# Fitting a nanobody to the strands of a Paenibacillus protein

A site made largely of β-strands poses a mixed chemical problem. Exposed hydrophobic side chains need cover, while the polar side chains and backbone groups beside them need new partners when water is displaced. The target here, a dehydrogenase (DH) domain-containing protein from Paenibacillus, presented such a site.

Target sequence, possibly one domain of the protein: MSIFRLESFEYGPIDSRYIQSVDVIMQNLGPKTFDALIQGFHASGLFHLSLYALQKFPEPGSTITINNILTHNIPFSLQIVTNTNTTAYTAITVYAKNNGVLVAMFSQNEFLLFDPN

Starting nanobody (VHH): QVQLVESGGGLVQAGGSLRLSCAASGSTSSIGLRGWYRQAPGKERELVAAIFIRSGYTYYADSVKGRFTISRDNAKNTVYLQMNSLKPEDTAVYYCAALKSGSESAYWGQGTQVTVSS

Here is the predicted structure of the unmutated complex.
């Protein structure tokens, strides 16, 4: 099982003051279907909760797009939990937008990765 | 529709144990994840433990690893949270959750209070 965490703070390297919304694209590049739990947090609490099955590559459901998760120009974190024991086949892309204009793109390299067990 | 009913909360001394239960009824065939969240006063709701239905894989928050165990009984359509070595910081309302795959909607129980005294 893999956990990916992206954090955005004011004046941080991912500066939340310029991020009104994010689009999250996930791809399964591997031969096995897996599930992803997506959670978004502000200081006020959980603001996003979704679950997707990512079909094995190259089936149509091997790519999932979650558009327009509103983050409201305030600090936030995204946590993505997968039920696979490898990160080798998981691709994550995040497009950060402000007023509909793309301001940044992040990959899984900007996520903190850890094993919860 | 899915209905979730929690039980097993209460008051316990630090170092003690509790077992929470969450019985599900209704249209459960599309549920992809069952889990436990908790919310302490003034804090955000956090995921404590989850089980992915297709794979049987489990997730635990760092703060509860080695102390809490999620399990299920398919015949009873029930999910359990065994909480051992309880600490005062485990004090919270515990909510069970069920998530449908491909959905931004979750089903929540009413919550059960767990209070751990020092």
């Amino acid at each position: 099982m893999s956990i990916f965490r992206l954090e955005s703070f004011e004046y941080g390297p991912i500066d939340s003051r310029y991020i009104q919304s994010v689009d999250v694209i996930m791809q399964n590049l591997g031969p096995k279907t897996f599930d992803a739990l997506i959670q978004g947090f502000h200081a006020s609490g959980l603001f996003h909760l979704s679950l997707y099955a990512l079909q094995k590559f190259p089936e149509p459901g091997s790519t999932i797009t979650i558009n327009n998760i509103l983050t409201h120009n305030i600090p936030f974190s995204l946590q993505i939990v997968t039920n696979t024991n490898t990160t080798a086949y998981t691709a994550i892309t995040v497009y950060a937008k402000n007023n509909g204009v793309l301001v940044a793109m992040f990959s899984q390299n900007e996520f903190l990765l850890f094993d919860p067990n | 529709q899915v209905q979730l009913v929690e039980s097993g909360g209460g008051l316990v001394q630090a170092g003690g144990s509790l077992r929470l239960s969450c019985a599900a009824s209704g249209s459960t065939s599309s549920i992809g994840l069952r889990g436990w969240y908790r919310q302490a006063p003034g804090k955000e709701r956090e995921l404590v433990a989850a089980i992915f239905i297709r794979s049987g894989y489990t997730y635990y928050a760092d703060s509860v690893k080695g102390r809490f165990t999620i399990s299920r009984d398919n015949a009873k359509n029930t999910v359990y949270l065994q909480m051992n070595s309880l600490k005062p910081e485990d004090t919270a309302v515990y909510y069970c959750a069920a998530l449908k795959s491909g959905s931004e909607s979750a089903y929540w129980g009413q919550g059960t209070q767990v209070t751990v005294s020092s």

All structures and binding effects below, however plausible, were computed rather than measured. Numbering runs sequentially along each chain and follows no antibody scheme.

In the starting model, binder Leu33, Phe52 and Leu99 shared a patch formed by target Leu37, Leu49 and Leu51. Binder Gly102 and Ser103 made backbone hydrogen bonds with target Leu51, and binder Arg54 formed a salt bridge with target Asp35. Each variant was compared with its parent, the best design up to that point.

## 1. Leu99→Tyr + Glu104→Tyr

Leu99→Tyr + Glu104→Tyr scored far below the starting design. In the parent's CDR3, Leu99 lay against target Leu49 and Leu51, and Glu104 against target His48 and Ser50. The variant could not be placed reliably, so its contacts were unknown. The rings may have been too bulky this close to the target strand.

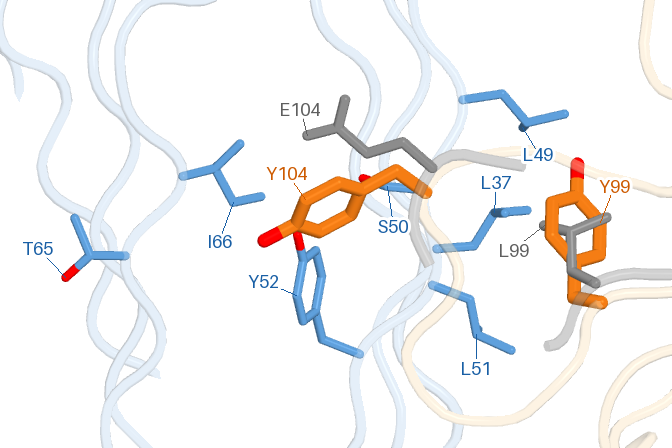
Leu99→Tyr + Glu104→Tyr overlaid on the parent's pose, with old side chains gray, new ones orange, and target residues including Leu49, Ser50 and Leu51 blue. Throughout, dashed lines are the polar contacts of just the one model drawn; the text counts only contacts that most of the models share.

## 2. Leu33→Phe + Tyr59→Arg

The calculation disfavored Leu33→Phe + Tyr59→Arg. In CDR1, Phe33 covered target Leu37 and Leu51 as leucine had. In CDR2, Tyr59 had reached target Met1, Ile3 and Val81, whereas arginine kept only Ile3. That lost hydrophobic cover may have outweighed gains elsewhere, where binder Leu99 met target Ser50 and binder Glu104 hydrogen-bonded to target Tyr52.

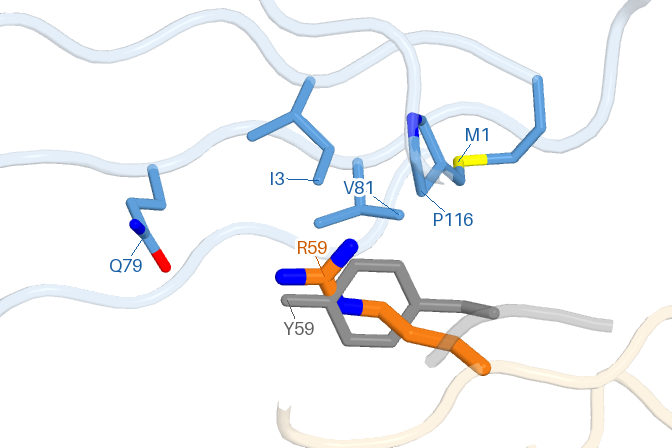
Tyr59→Arg beside target Met1, Ile3 and Val81.

## 3. Tyr59→Arg + Leu99→Met

Tyr59→Arg + Leu99→Met was predicted to diminish binding sharply, and no dependable complex emerged. Arginine again replaced a ring facing nonpolar groups, while flexible methionine replaced the leucine on target Leu49 and Leu51. Disturbing both patches could explain the steeper fall than in variant 2, though methionine's share was not isolated.

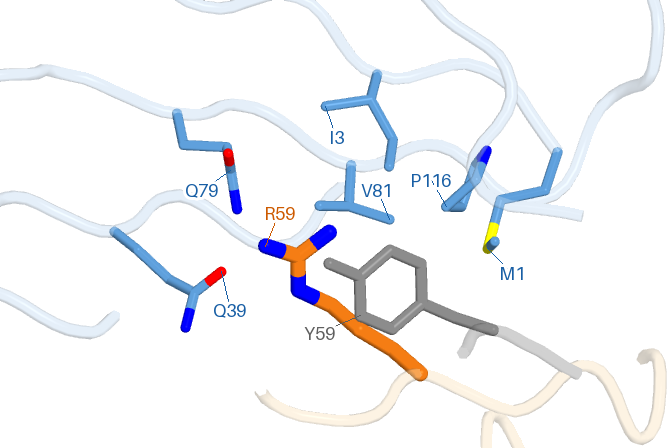
Tyr59→Arg with target Ile3, Gln79 and Val81.

## 4. Gly32→Leu + Ser105→Phe

Gly32→Leu + Ser105→Phe was strongly disfavored. Binder Gly32 had only grazed target Leu51, and binder Ser105 had no persistent partner. Those sparse contacts did not explain the loss, and the variant's binding geometry was unresolved. Larger side chains might have changed the shape of CDR1 or CDR3.

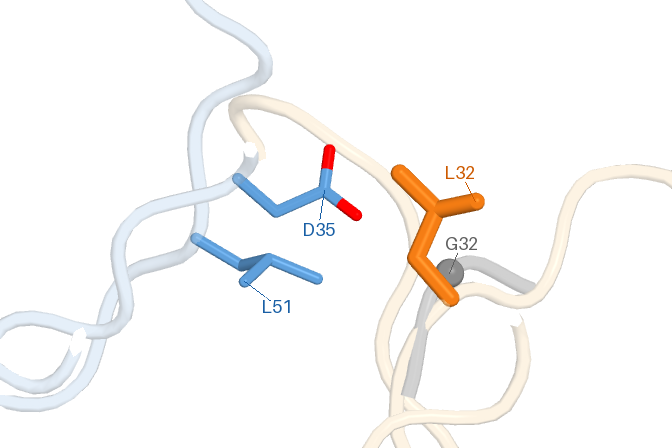
Gly32→Leu near target Asp35 and Leu51.

## 5. Gly32→Tyr + Gly102→Val

With Gly32→Tyr + Gly102→Val, the nanobody scored far below the parent and had no trustworthy placement. Binder Gly102 had paired backbone to backbone with target Leu51, which binder Gly32 merely brushed. Valine could have crowded that pairing, although removing the CDR1 glycine was an equally possible cause.

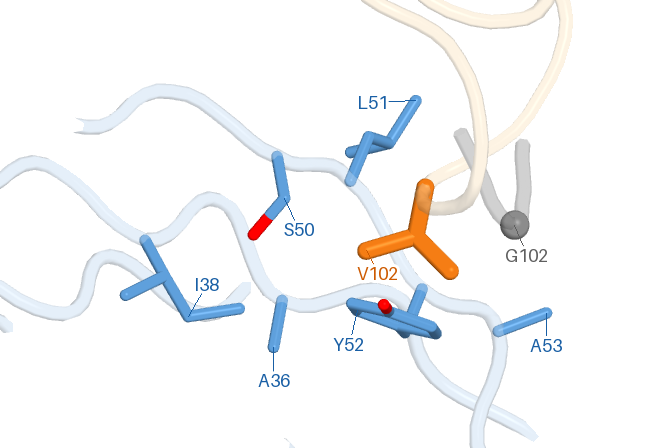
Gly102→Val superimposed on the parent's pose, by target Ser50, Leu51 and Tyr52.

## 6. Tyr59→Asp + Ser103→Met

A large loss of binding was predicted for Tyr59→Asp + Ser103→Met. The new contacts could not be established, but a short, charged aspartate seemed a poor substitute for a ring over target Met1, Ile3 and Val81. Methionine may also have hindered the backbone bond between binder position 103 and target Leu51.

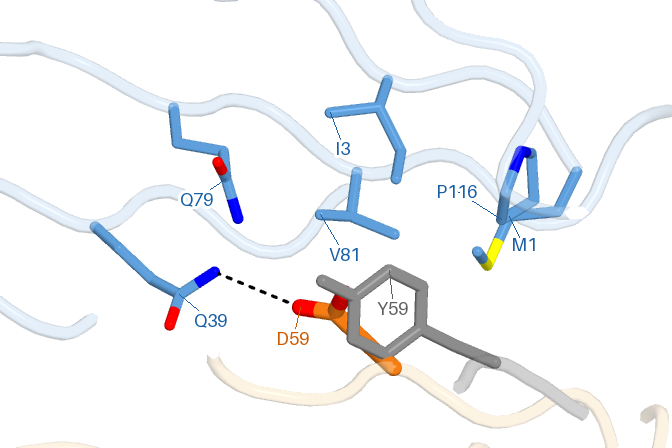
Tyr59→Asp with target Met1, Ile3 and Val81.

## 7. Tyr57→Leu + Gly102→Ala

Tyr57→Leu + Gly102→Ala scored far below the parent. Binder Tyr57 had rested on target Asn83, and binder Gly102 had bonded to the backbone of target Leu51. The variant's orientation was uncertain. As in variant 5, the result was consistent with little room for a side chain at 102, but both variants carried another mutation.

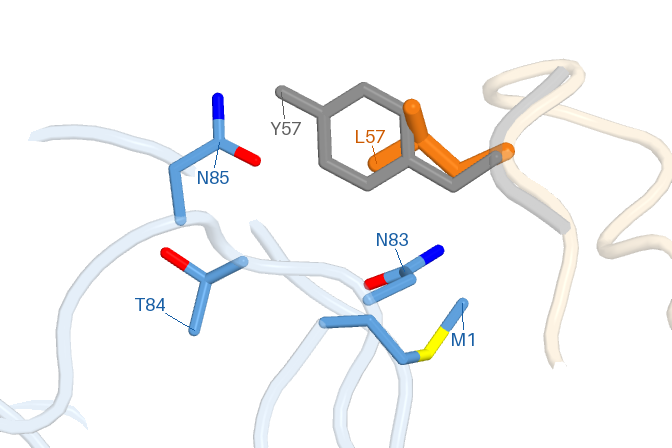
Tyr57→Leu near target Met1 and Asn83.

## 8. Arg54→Glu + Glu104→Arg

The calculation heavily disfavored Arg54→Glu + Glu104→Arg and gave no credible arrangement of the chains. In the parent's geometry, the first charge reversal would turn the salt bridge with target Asp35 into a repulsion. The second would set a long cation beside target His48 and Ser50. Either could have contributed.

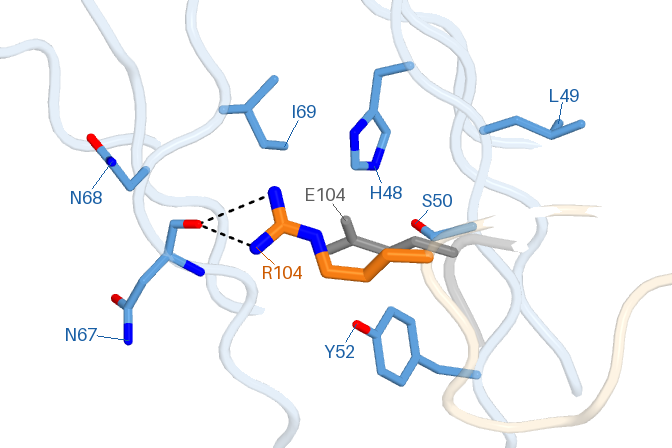
Glu104→Arg alongside target His48, Ser50 and Tyr52.

## 9. Arg54→Asn + Glu104→Gln

Arg54→Asn + Glu104→Gln was predicted to diminish binding. Binder Gln104 still lay on target His48 and Ser50, and binder Leu99 gained contact with that serine, but binder Asn54 hardly reached target Asp35. The missing salt bridge was the likeliest cost. Neutral amides did less harm than the preceding reversals, as electrostatics would suggest.

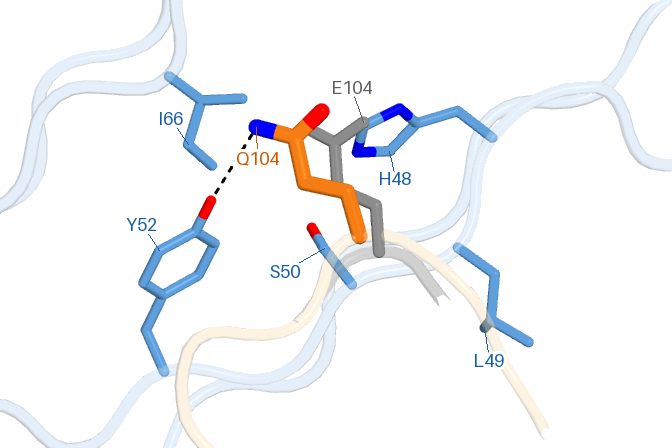
Glu104→Gln next to target His48 and Ser50.

## 10. Phe52→Ala + Tyr57→Asn

The Phe52→Ala + Tyr57→Asn variant scored far below the parent, with no well-defined complex. Both CDR2 rings had touched target Asn83, and binder Phe52 also spanned target Asp35 and Leu51. Alanine would probably leave a gap there, though its effect could not be separated from that of asparagine.

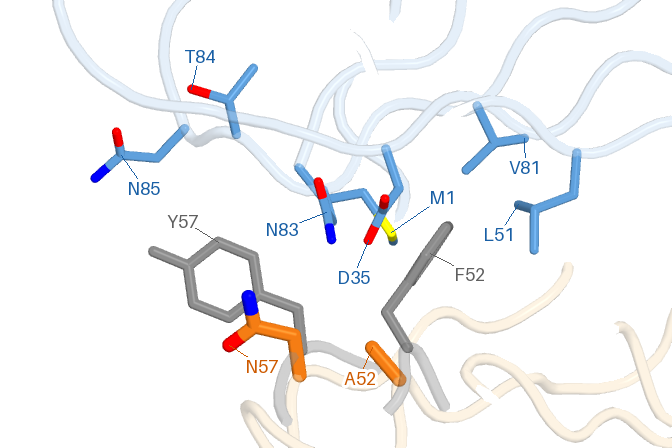
Phe52→Ala + Tyr57→Asn laid over the parent's pose, with target Asp35, Leu51 and Asn83.

## 11. Phe52→Tyr + Ser101→Met

Predicted binding fell steeply with Phe52→Tyr + Ser101→Met, and the interface could not be modelled with confidence. Tyrosine added a hydroxyl to the ring packed against target Asp35, Leu51 and Asn83, perhaps without room for it. Methionine added length where binder Ser101 had skimmed target Leu51, Tyr52 and Ala53.

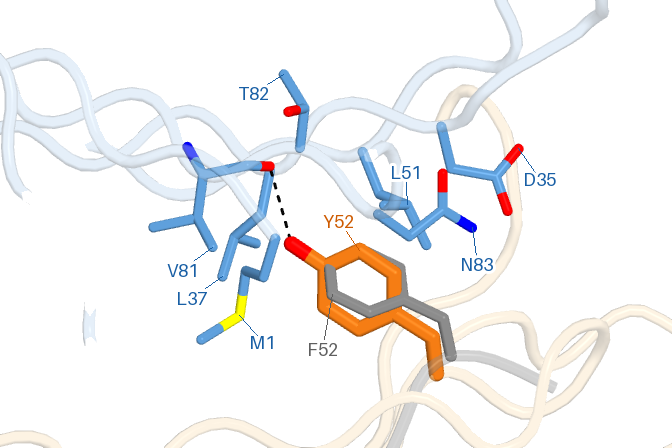
Phe52→Tyr among target Asp35, Leu37, Leu51 and Asn83.

## 12. Phe52→Gln + Arg54→Leu

Phe52→Gln + Arg54→Leu was strongly disfavored by the calculation. Target Asp35 had met both the ring of binder Phe52 and the charge of binder Arg54. No reliable structure showed what replaced those contacts, but glutamine would offer less nonpolar surface, and leucine could form no salt bridge.

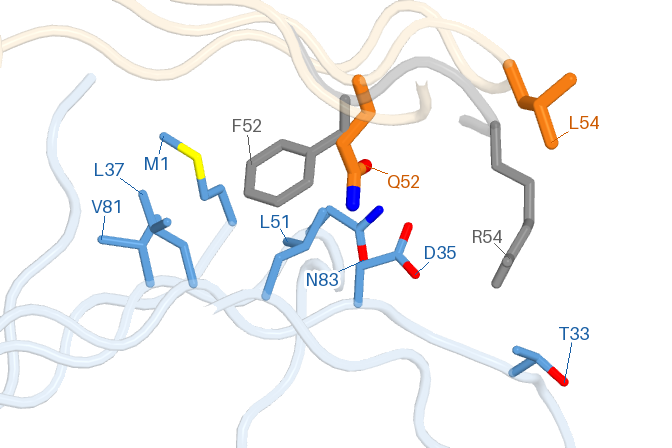
Phe52→Gln + Arg54→Leu mapped onto the parent's pose, near target Thr33, Asp35 and Leu51.

## 13. Thr58→Ser + Ser103→Gly

Thr58→Ser + Ser103→Gly scored above the starting design and became the parent. Binder Thr58 had only brushed target Met1, whereas Ser58 hydrogen-bonded through its backbone to target Asn117. Binder Gly103 kept the backbone bond with target Leu51, and binder Arg54 added packing against target Asp35. Glycine may have let CDR3 pair with less strain, but either mutation could have supplied the gain.

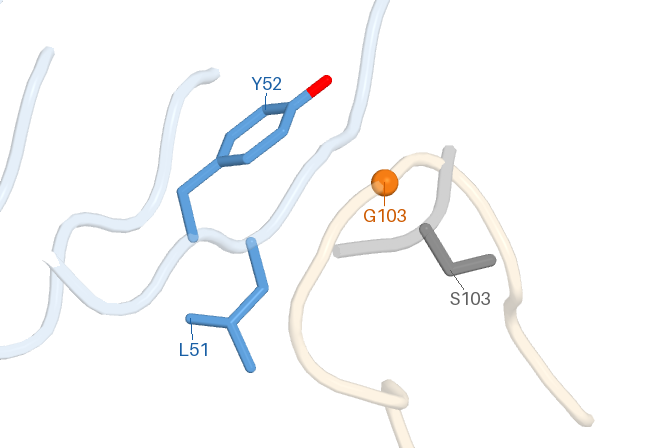
Ser103→Gly beside target Leu51 and Tyr52.

## 14. Gly32→Thr + Tyr59→Trp

Gly32→Thr + Tyr59→Trp scored far below the new parent and left the binding mode undetermined. In that parent, Tyr59 contacted target Met1, Ile3, Val81 and Pro116 and hydrogen-bonded to target Gln79. Tryptophan, wider and lacking the hydroxyl, may have fitted badly. Losing binder Gly32 near target Leu51 again confounded the comparison.

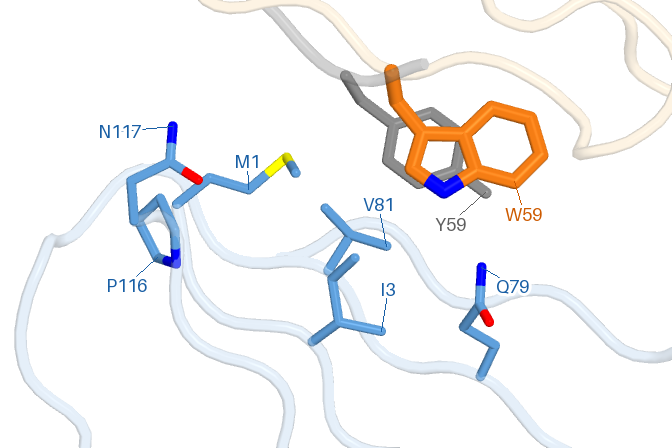
Tyr59→Trp with target Ile3, Gln79, Val81 and Pro116.

## 15. Gly32→Tyr + Ser58→Asp

Gly32→Tyr + Ser58→Asp was predicted to diminish binding greatly, and no convincing complex was found. Aspartate added charge where the binder backbone had bonded to target Asn117, and tyrosine added bulk near target Leu51. Each replacement of binder Gly32 had accompanied a large loss, suggesting that CDR1 needed its small size or flexibility.

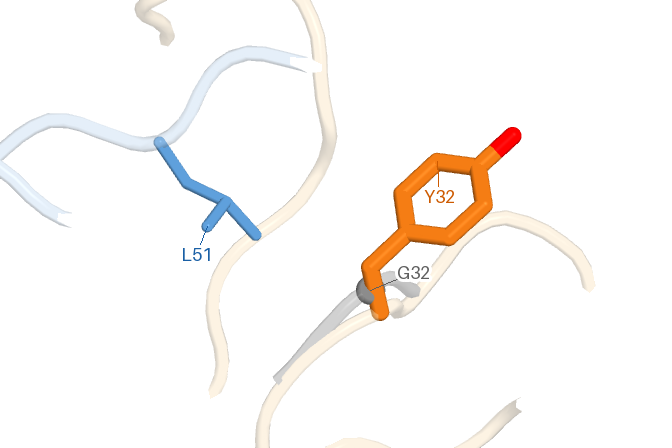
Gly32→Tyr near target Leu51.

## 16. Tyr57→Phe + Ser101→Thr

Tyr57→Phe + Ser101→Thr was predicted to boost binding, and both mutations were carried forward. Binder Phe57 stayed on target Asn83 but gave up the parent's contact with target Met1. Binder Ser101 had hydrogen-bonded to the backbone of target Ala53, while threonine instead packed against target Tyr52 and Ala53. The bond from binder Ser58 to target Asn117 also disappeared. Threonine's extra methyl group may have repaid these losses, though it was not tested alone.

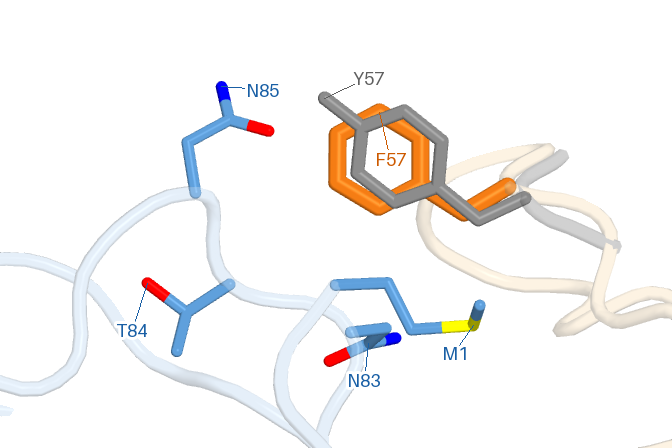
Tyr57→Phe by target Met1 and Asn83.

## 17. Phe52→Trp + Gly103→Arg

The calculation strongly disfavored Phe52→Trp + Gly103→Arg and could not settle on a placement. The parent's Phe52 sat among target Asp35, Leu37, Val81 and Asn83, a space that an indole might overfill. Arginine could also have disturbed the backbone pairing of binder position 103 with target Leu51.

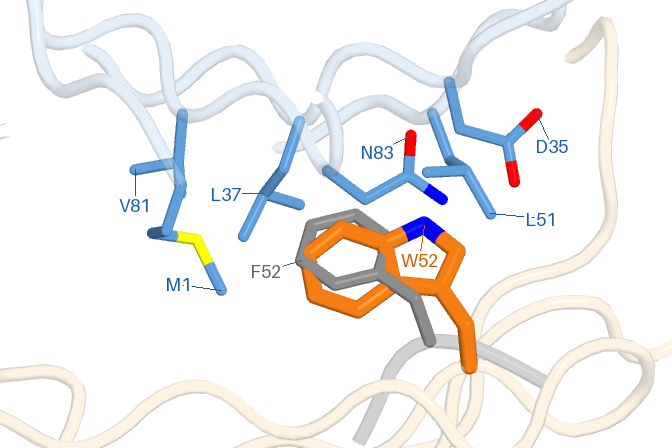
Phe52→Trp among target Asp35, Leu37, Val81 and Asn83.

## 18. Leu33→Arg + Phe57→Ser

Leu33→Arg + Phe57→Ser scored far below the parent, without an interpretable interface. Binder Leu33 had covered target Leu37 and Leu51, where burying a charge would probably be costly. Serine removed the ring resting on target Asn83. This variant alone could not apportion the loss.

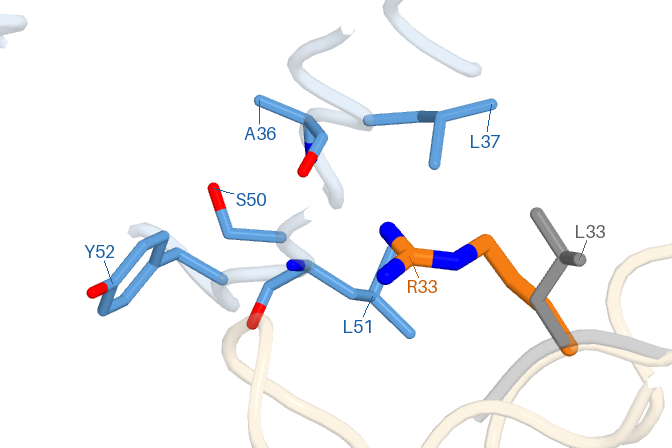
Leu33→Arg overlaid on the parent's pose, with target Leu37 and Leu51.

## 19. Phe57→Ser + Ser58→Thr

Phe57→Ser + Ser58→Thr was favored by the calculation and retained. Binder Ser57 only grazed target Met1 and Asn83, giving up the ring's packing on the latter. The restored Thr58 touched target Met1 as lightly as serine had. These contacts did not explain the gain. The ring at 57 was evidently dispensable, however, which pointed to Leu33→Arg as the main liability in variant 18.

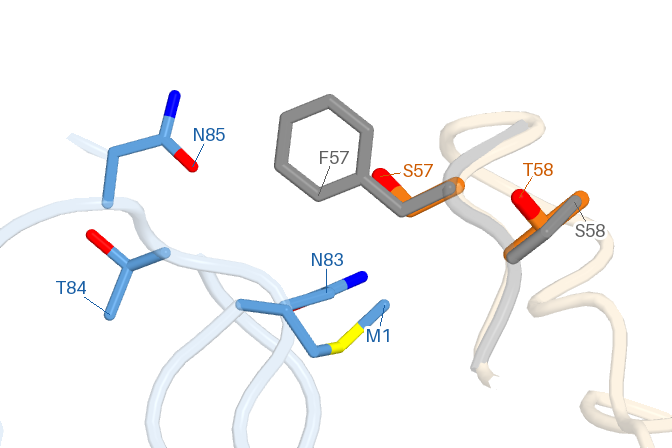
Phe57→Ser + Ser58→Thr near target Met1 and Asn83.

## The resulting design

Variant 19 was the best overall. It scored far above the start and had a confidently predicted interface. Its net mutations were Tyr57→Ser + Ser101→Thr + Ser103→Gly.

Final sequence: QVQLVESGGGLVQAGGSLRLSCAASGSTSSIGLRGWYRQAPGKERELVAAIFIRSGSTYYADSVKGRFTISRDNAKNTVYLQMNSLKPEDTAVYYCAALKTGGESAYWGQGTQVTVSS

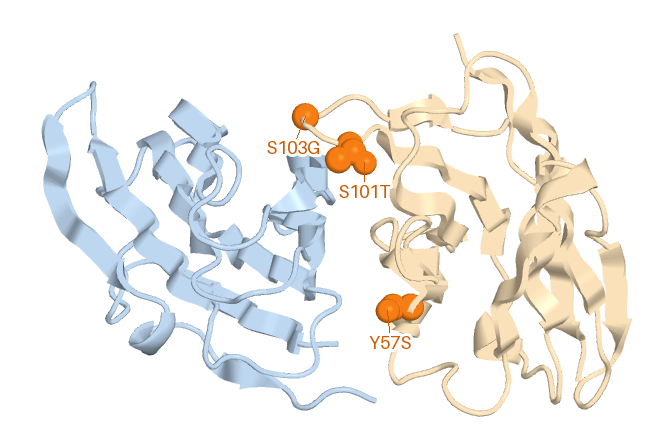
The whole final complex, with the target pale blue, the binder pale orange and the changed residues Ser57, Thr101 and Gly103 marked by orange spheres.

## What this target wants from a binder

The predictions favor closely fitted hydrophobic cover for target Leu37, Leu49 and Leu51, supplied by leucines at binder positions 33 and 99 and phenylalanine at 52. Around this core, they favor binder Tyr59 over target Ile3 and Val81, and binder Arg54 paired with target Asp35. Hydrogen bonds from binder Tyr37 to target Gln39 and from binder Ser55 to target Asn83 appeared in the starting and final models but were never probed.

Along the target strand, the calculation favors a CDR3 with small residues: glycines at 102 and 103 that pair with the backbone of target Leu51, and threonine at 101 against target Tyr52 and Ala53. Binder Glu104 lay against target His48 and Ser50, while binder position 57 needed no more than serine.

Because mutations came in pairs, these preferences remain inferences. On the binder, the predictions argue against replacing Gly32, Gly102 or Phe52, adding bulk at 103, placing charge at 33 or 59, and removing the positive charge at 54.